# Reading a minibinder interface, one change at a time

The target is a carboxypeptidase regulatory-like domain-containing protein from Pirellulaceae.

Target sequence: MNIRPKMSFVTTAGLLFVALVGCGHGPALPDDLPPLTSCKVDVVYKGVPVTEATVTLVPADGKWVGVGMTDQQGQAIIKTQGRYPGVPAGSYAVTVTKYDEQAEPPPTASTPEEDALLEQSAKRMPPRKALVPEKYLKAESSDLKITVTESAVEETLNLQDG

Starting minibinder: DDDEYFRLPYFSVRLLGSKKRTIAIELRIPPGDAIQARAYLLTPDGKLVRRAEMTVPARKLKSKERREAMRLLIESAIELMDDIEERLDRQ

In silico complex, binder last:
């Protein structure tokens, strides 16, 4: 029987069904995880909700990263490490990424030789087409910031060209 | 440009998926001392359903912290794909 990583199923189901070998509970909360504050982010660009975009909250020390994907209303619920709802209090640089879904094939390589061939092919491909302004793709270039305190955060990010 | 076609060094992680979908994760270390995870949600026959990309700065991280950051990015990418799959299943 292949032991498959079951992380692709729903978080609730994953917690229950990952438990099948007596470690069936999800991992215990990390001992050093700070208290988490609820964080919801709405993303708008040119007056239109940005759907299916990845929103990443990057703290200065890079440790407790928050991530979520916007829904059909442009709304992302942020989870620390994609798992624990909310984020620690602090200041975050925010990135928003969305690419043309058909612009880059998924990886197919499974060996170092196949990885090398895939990289050679990717070197010849045109750049991925971002569907949001490029400045938001990386924490270093993004001017989006969210400050999280003890109170639940609902923040609207209005993306701007230029 | 962070997405230069020549990428060094780079590590791919693949996960066996469910009967409905598969998650594939590519961990990249692009120029500029960052760590990037690209996640892909695929049909069983390999067609792309969704992709996501997360990048964090790694410039000042020591070896232990870099390994932990890579682990956390991979885990975050997996959990994000799980959330996306759950949402698709409700449609």
């Amino acid at each position: 029987m292949n032991i498959r990583p079951k992380m692709s199923f729903v978080t609730t189901a994953g917690l229950l069904f990952v438990a099948l070998v007596g470690c069936g509970h999800g991992p215990a909360l990390p001992d050093d995880l700070p208290p988490l504050t609820s964080c919801k982010v709405d993303v708008v660009y040119k007056g239109v909700p940005v759907t299916e975009a990845t929103v990443t909250l990057v703290p200065a020390d890079g440790k407790w990263v928050g991530v979520g994907m916007t829904d059909q209303q442009g709304q992302a619920i942020i989870k620390t490490q994609g798992r624990y709802p909310g984020v620690p209090a602090g200041s975050y640089a925010v990135t928003v990424t969305k690419y043309d879904e058909q612009a880059e094939p998924p990886p197919t390589a499974s060996t170092p030789e196949e990885d090398a061939l895939l990289e050679q092919s990717a070197k010849r491909m045109p750049p991925r087409k971002a569907l949001v302004p490029e400045k938001y793709l990386k924490a270093e270039s993004s001017d989006l910031k969210i400050t999280v305190t003890e109170s639940a955060v609902e923040e609207t990010l209005n993306l701007q060209d230029g | 440009d962070d997405d230069e076609y020549f990428r060094l060094p780079y590590f791919s992680v693949r996960l066996l998926g469910s009967k409905k979908r598969t998650i594939a994760i590519e961990l990249r270390i692009p120029p500029g001392d960052a760590i990037q995870a690209r996640a892909y949600l695929l049909t069983p026959d390999g067609k792309l359903v969704r992709r996501a990309e997360m990048t964090v700065p790694a410039r000042k991280l020591k070896s232990k912290e870099r390994r932990e950051a890579m682990r956390l990015l991979i885990e975050s990418a997996i959990e994000l794909m799980d959330d996306i799959e759950e949402r698709l299943d409700r449609q």

Every structure and binding effect described here is a computed estimate, not a measurement, and would need experimental confirmation.

## Around the target's Gln81 and Met69

The first variant was p.Phe6Asp/p.Ala24Met/p.Ser76His. It is a much poorer predicted binder, and the starting design stayed the working design. Ser76, on the binder's helix, had used its side chain to hydrogen-bond the backbone of the target's Gln81. Ala24, on strand 2, only grazed the target's Pro107, and Phe6, in a loop, had no steady contact. The model could not place the variant confidently, so its new contacts are unreadable. Histidine may be too bulky for serine's spot, but the three changes cannot be separated.

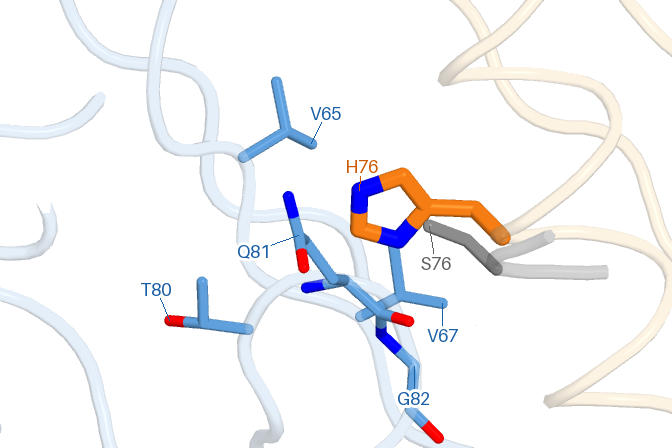
The p.Ser76His change near the target's Val65, Val67, Thr80, Gln81 and Gly82, with the old side chain in gray, the new one in orange and the target in blue. In every panel, a dashed line is a polar contact in that particular model; the text counts only contacts that most of the models share.

Next came p.Ala52Ile/p.Glu86Asn/p.Arg87His. Computed binding goes down sharply, so the working design was kept. Ala52, on strand 4, had packed against the target's Thr54, while the side chain of Arg87, near the helix's end, hydrogen-bonded the backbone of the target's Met69. Glu86 had no steady contact. No trustworthy arrangement emerged for the variant. Isoleucine's extra bulk beside Thr54 is one possible cause, and the altered Arg87 is another.

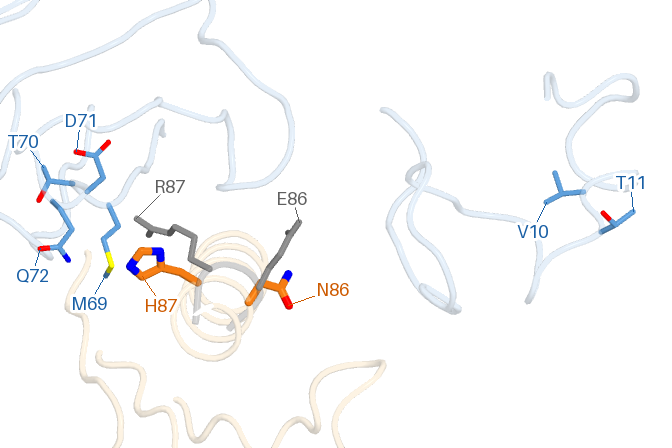
The p.Arg87His and p.Glu86Asn changes near the target's Val10, Thr11, Met69, Thr70, Asp71 and Gln72.

## Near the target's Glu101 and Glu104

The single change p.Leu48Ile followed. It is a poorer predicted binder and was not carried forward. Leu48 sits in a loop, where it had packed against the target's Glu101. The two side chains are equally greasy and nearly equal in size, so the difference probably lies in shape, though the variant's uncertain placement leaves that open.

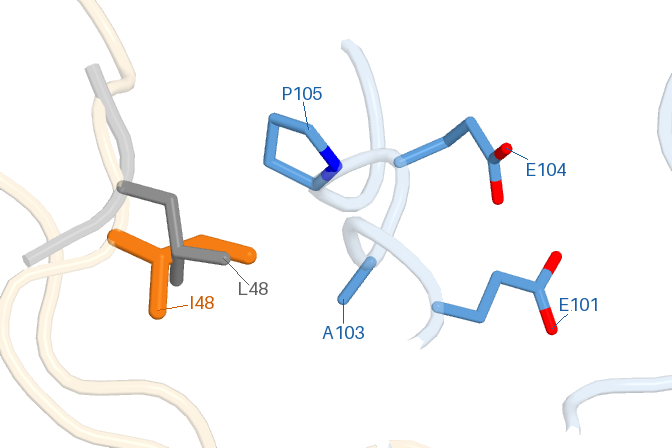
The p.Leu48Ile change near the target's Glu101, Ala103, Glu104 and Pro105.

On strand 2, the variant was p.Ile23Leu. Predicted affinity falls a long way, and the working design was unchanged. Ile23 had no steady contact with the target, so the interface does not explain the loss. Isoleucine, branched close to the backbone, generally suits strands better than leucine, so the binder's own fold may have suffered.

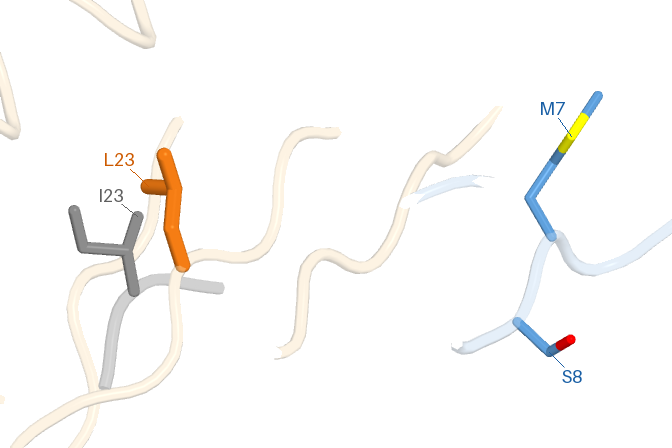
The p.Ile23Leu change, with the target's Met7 and Ser8 nearby.

Then came p.Leu16Gln/p.Arg38His/p.Arg87Ser. This variant is a poorer predicted binder, and the working design stood. Arg38, on strand 3, had formed a salt bridge with the target's Glu104 while also lying against the target's Arg128, a residue of like charge. Arg87 had held the backbone of Met69, and Leu16 had no steady contact. The modelled complex was again unreliable. Histidine is mostly uncharged at neutral pH, so a weaker pairing with Glu104 may have contributed, alongside the other two changes.

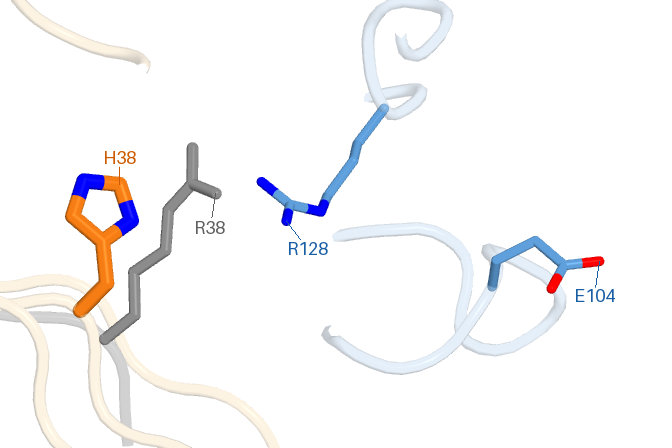
The p.Arg38His change near the target's Glu104 and Arg128.

## Strand 4 and the target's proline loop

At the middle of strand 4, the variant was p.Thr55Leu. Computed binding goes down, and the change was dropped. Thr55 had only brushed the target's Val58, too slight a contact to account for the result. The model gave no dependable position for the variant, so the cause remains unclear.

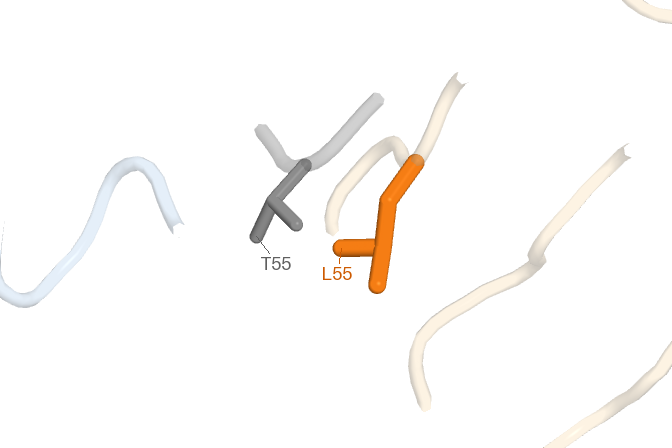
The p.Thr55Leu change, with no target residue close enough to be drawn.

The variant p.Leu16Ile/p.Arg50Gln/p.Ala52Val returned to this strand. It is a much poorer predicted binder, leaving the working design as it was. Arg50 had packed on the target's Glu52 and formed a salt bridge with it, and Ala52 had lain against Thr54. Glutamine is polar but uncharged, so losing the attraction to Glu52 is a plausible factor. The added bulk of valine could be another, and nothing here separates them.

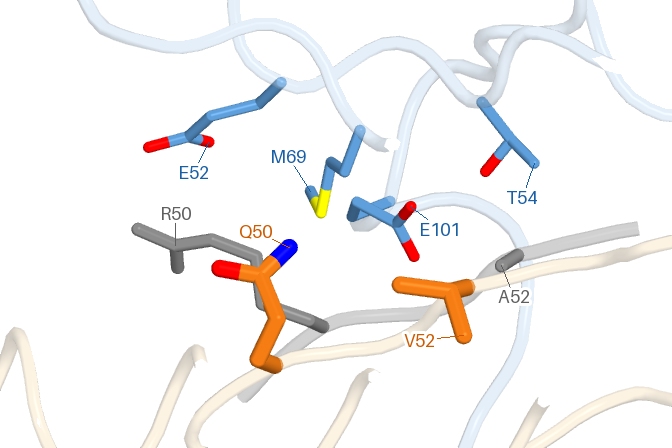
The p.Arg50Gln and p.Ala52Val changes near the target's Glu52, Thr54, Met69 and Glu101.

Strand 3 was changed next, with p.Tyr40Phe. Predicted affinity rises, and this variant became the working design. Tyr40 had packed on the target's Pro106 and Pro107, and Phe40 does the same in a slightly shifted pose. The change removes only a hydroxyl group, which suggests that a purely greasy aromatic ring suits these prolines better.

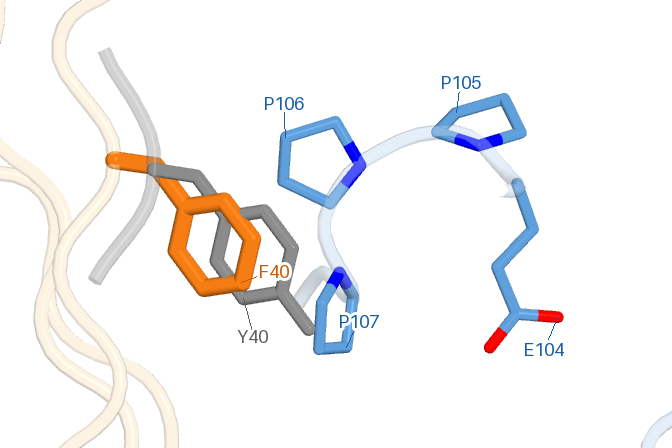
The p.Tyr40Phe change near the target's Glu104, Pro105, Pro106 and Pro107.

Built on that design, the next variant was p.Arg50Leu/p.Val56Thr/p.Glu86Ala. Computed binding goes down sharply, and the Phe40 design was retained. Arg50 had paired with the target's Glu52, Val56 had packed on the target's Val65, and Glu86 had no steady contact. Leucine cannot offer a charge to Glu52, and threonine is a more polar partner for Val65. Either may have hurt, but the variant could not be placed with confidence.

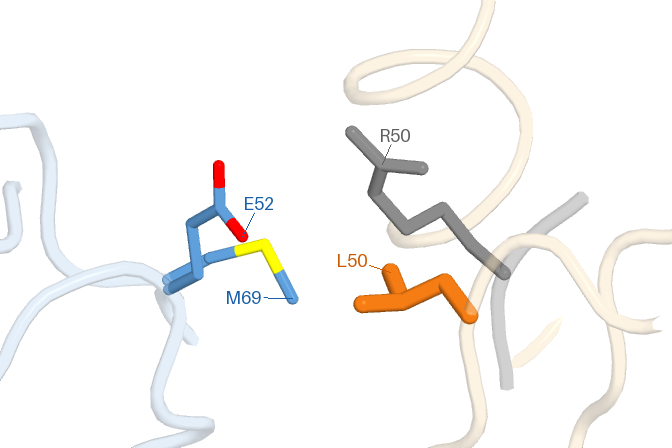
The p.Arg50Leu change near the target's Glu52 and Met69.

## The helix from Lys79 to Lys63

The variant p.Arg87His tested this helix position alone. It is a much poorer predicted binder, so the working design was kept. In that design Arg87 touched the target's Met69 and Asp71 only lightly. Losing most of a positive charge near Asp71 may matter, but so light a contact does not fully explain so large a drop.

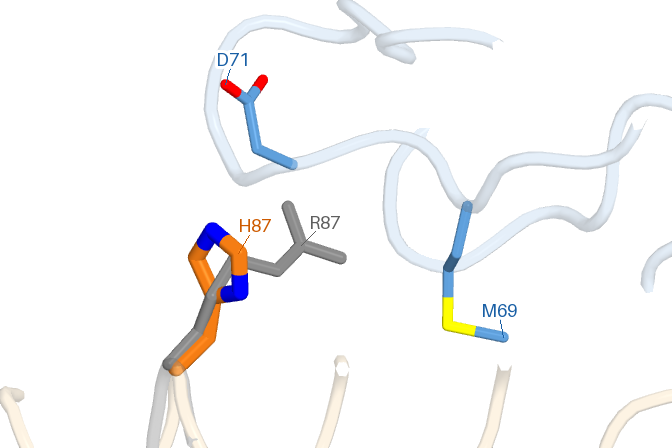
The p.Arg87His change laid onto the earlier design's pose, near the target's Met69 and Asp71.

One helical turn earlier, the variant was p.Asp83Glu. Predicted affinity falls, and aspartate was kept. Asp83 had formed a salt bridge with the target's Lys79, whereas Glu83 barely reaches it in a shifted pose. The backbone hydrogen bond from the binder's Glu53 to the target's Thr97 also disappeared, as did Leu80's packing on Gly68. Since the charge is the same, the extra length seems to be what fits poorly.

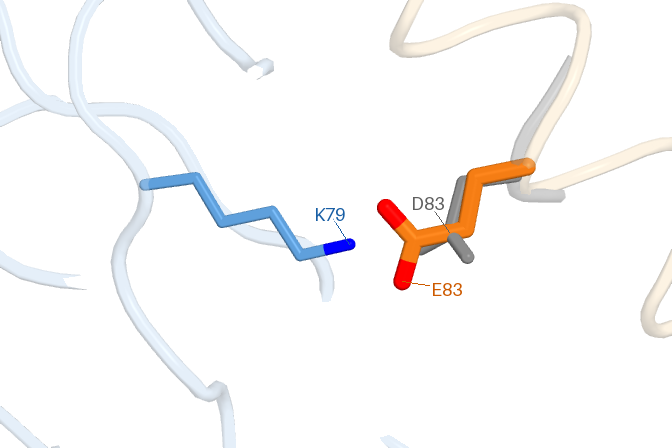
The p.Asp83Glu change near the target's Lys79, with the old binder laid onto the new pose.

Also on the helix, the variant was p.Met81Glu. It is a much poorer predicted binder and was set aside. Met81 had no steady contact with the target, so the interface offers no explanation. Putting a charge in place of a greasy side chain may have disturbed the binder itself.

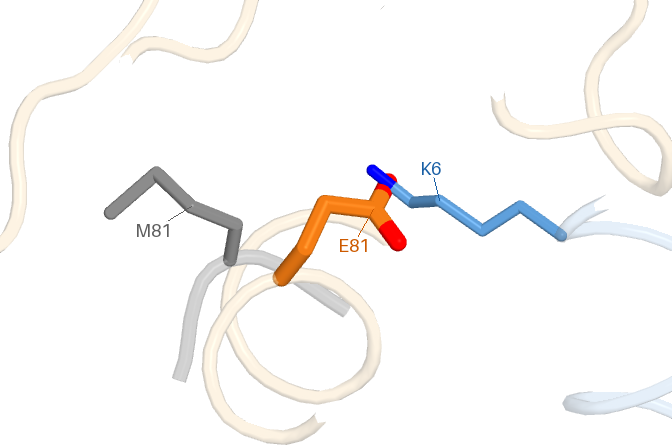
The p.Met81Glu change laid onto the earlier design's pose, near the target's Lys6.

Toward the start of the helix, the variant was p.Leu72Arg. Computed binding goes up, and the change was carried forward. Leu72 had only skimmed the target's Lys63 and Gln81, while Arg72 packs on Lys63. Both residues are positively charged, so charge cannot be the attraction; arginine's greater length may simply give it more to pack with.

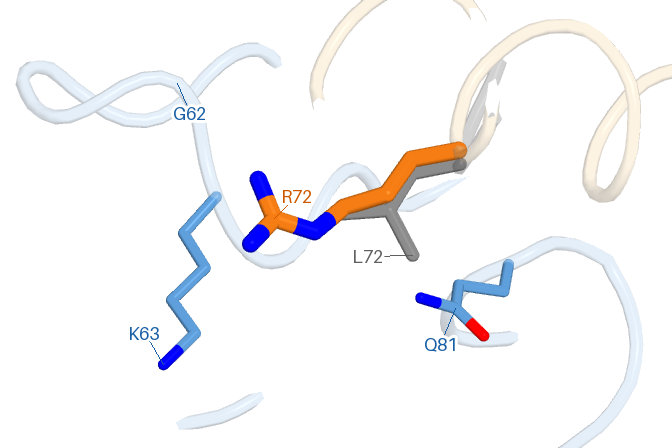
The p.Leu72Arg change near the target's Gly62, Lys63 and Gln81, with the old binder laid onto the new pose.

## The loops near Pro107 and the helix face

Three separate sites changed in p.Tyr10Ser/p.Leu48Ile/p.Glu79Asn. Predicted affinity rises by a large margin, and the variant became the working design. Residue 10 went from no steady contact to a faint touch on the target's Pro107, Thr108 and Asp115. Residue 48 went from grazing Glu104 to packing on Pro106. Glu79 had a salt bridge with the target's Arg83; Asn79 gives that up, but its side chain hydrogen-bonds the backbone of Gln81 and still packs on Gly82 and Arg83. Elsewhere, the binder's Arg51 now packs on Glu101. The new contacts may explain the gain together, but no single change can claim it. Ile48 did worse alone in the starting design, so its effect may depend on its surroundings.

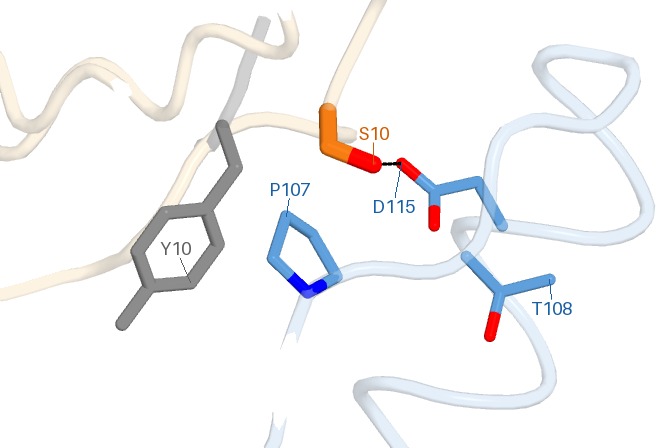
The p.Tyr10Ser change near the target's Pro107, Thr108 and Asp115, with the old binder laid onto the new pose.

The next variant was p.Ala24Gln/p.Ser76Arg/p.Asp83Arg. It is a much poorer predicted binder, and the working design remained in place. Ala24 had packed on Pro107, Ser76 on Gln81, and Asp83 had been paired with Lys79. Arg83 would set a positive charge against that lysine, a likely source of repulsion, although the other two changes may also have contributed.

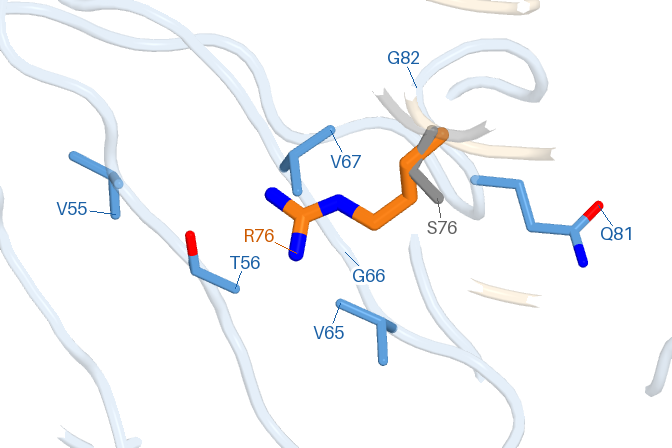
The p.Ser76Arg change laid onto the earlier design's pose, near the target's Val55, Thr56, Val65, Gly66, Val67, Gln81 and Gly82.

Another triple was p.Arg7Phe/p.Ala34Arg/p.Ser76Leu. Computed binding is about level, so it was not adopted. Leu76 packs on the target's Val65 and Val67 as well as Gln81, and Phe7 packs on Val10. Against that, Arg34 lies near the like-charged Lys138, and Pro57 no longer packs on Ala139. These gains and losses may roughly cancel.

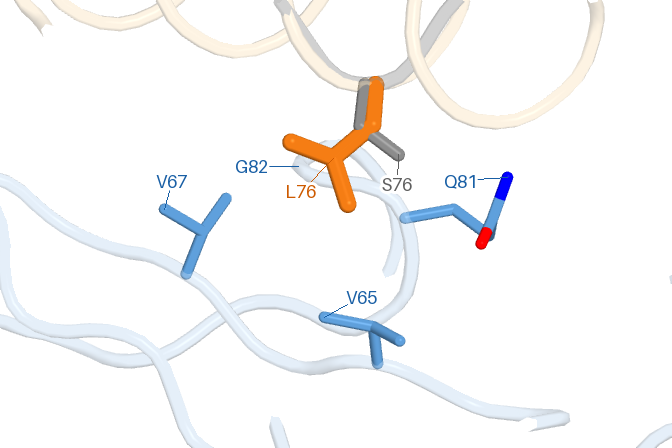
The p.Ser76Leu change near the target's Val65, Val67, Gln81 and Gly82, with the old binder laid onto the new pose.

On strand 1, the variant was p.Ser12Gln. Predicted affinity barely moves, and serine was kept. Ser12 had no steady contact, and the longer Gln12 only skims Pro107. Meanwhile, Glu53 lost its packing on the target's Tyr99. So weak a new contact would not be expected to add much.

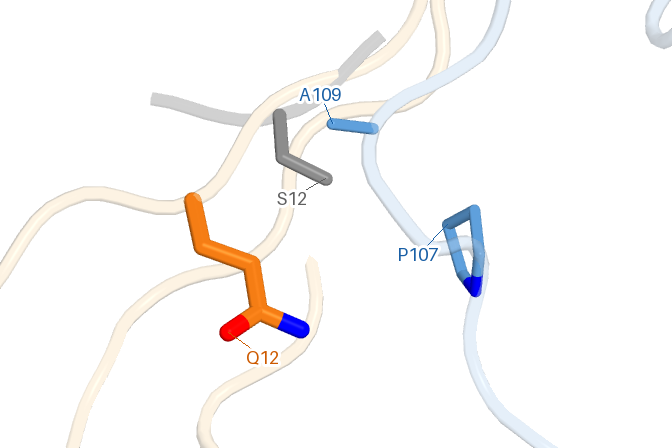
The p.Ser12Gln change near the target's Pro107 and Ala109.

The last variant was p.Ser12Gln/p.Pro31Glu/p.Ser76Leu. It is predicted to bind about as well as the working design, and was not carried forward. Gln12 barely meets Thr108, and Glu31, like Pro31, has no steady contact. Leu76 again covers Val65, Val67 and Gln81, yet the greasy contact brings no clear predicted benefit.

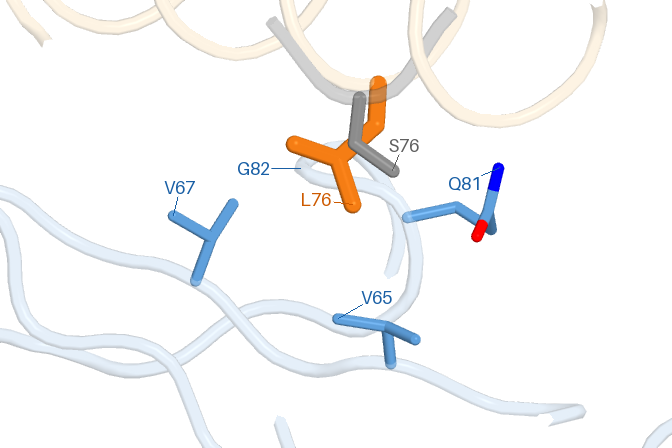
The p.Ser76Leu change in the last variant, near the target's Val65, Val67, Gln81 and Gly82.

The best design overall is therefore the one carrying p.Tyr10Ser/p.Tyr40Phe/p.Leu48Ile/p.Leu72Arg/p.Glu79Asn, a much better predicted binder than the start.

Final design: DDDEYFRLPSFSVRLLGSKKRTIAIELRIPPGDAIQARAFLLTPDGKIVRRAEMTVPARKLKSKERREAMRRLIESAINLMDDIEERLDRQ

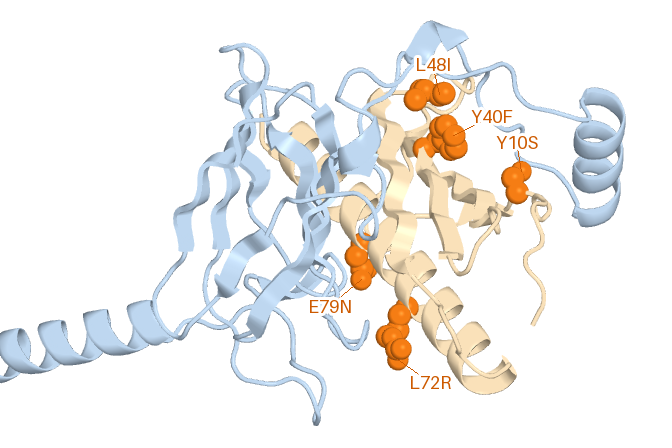
The whole final complex, with the target in pale blue, the binder in pale orange and the side chains that differ from the start as orange spheres.

## What this target wants from a binder

The predictions favor a greasy aromatic ring at position 40, against the target's prolines, and a long side chain at 72, beside Lys63. Both were tested alone. At 83 they favor a short acid for Lys79: glutamate alone did worse, and arginine fared badly in company. Arginine at 87 is also worth keeping, since histidine alone was costly, even if the contacts only partly show why.

Other lessons are less certain. Arg50 and Arg38 offer positive charge to Glu52 and Glu104, and every variant that replaced either one lost predicted affinity, though always with other changes present. Small Ala52 beside Thr54 carries the same caveat. Asn79 and Ile48 belong to a successful combination, not to proven single gains. At 76, serine and leucine both look acceptable, while histidine and arginine appeared only in poor combinations.

What to avoid is like charge facing Lys79, and bulk or lost charge along strand 4. Ile23, Thr55 and Met81 also deserve caution: they barely meet the target, if at all, yet changing any of them alone lowered predicted binding.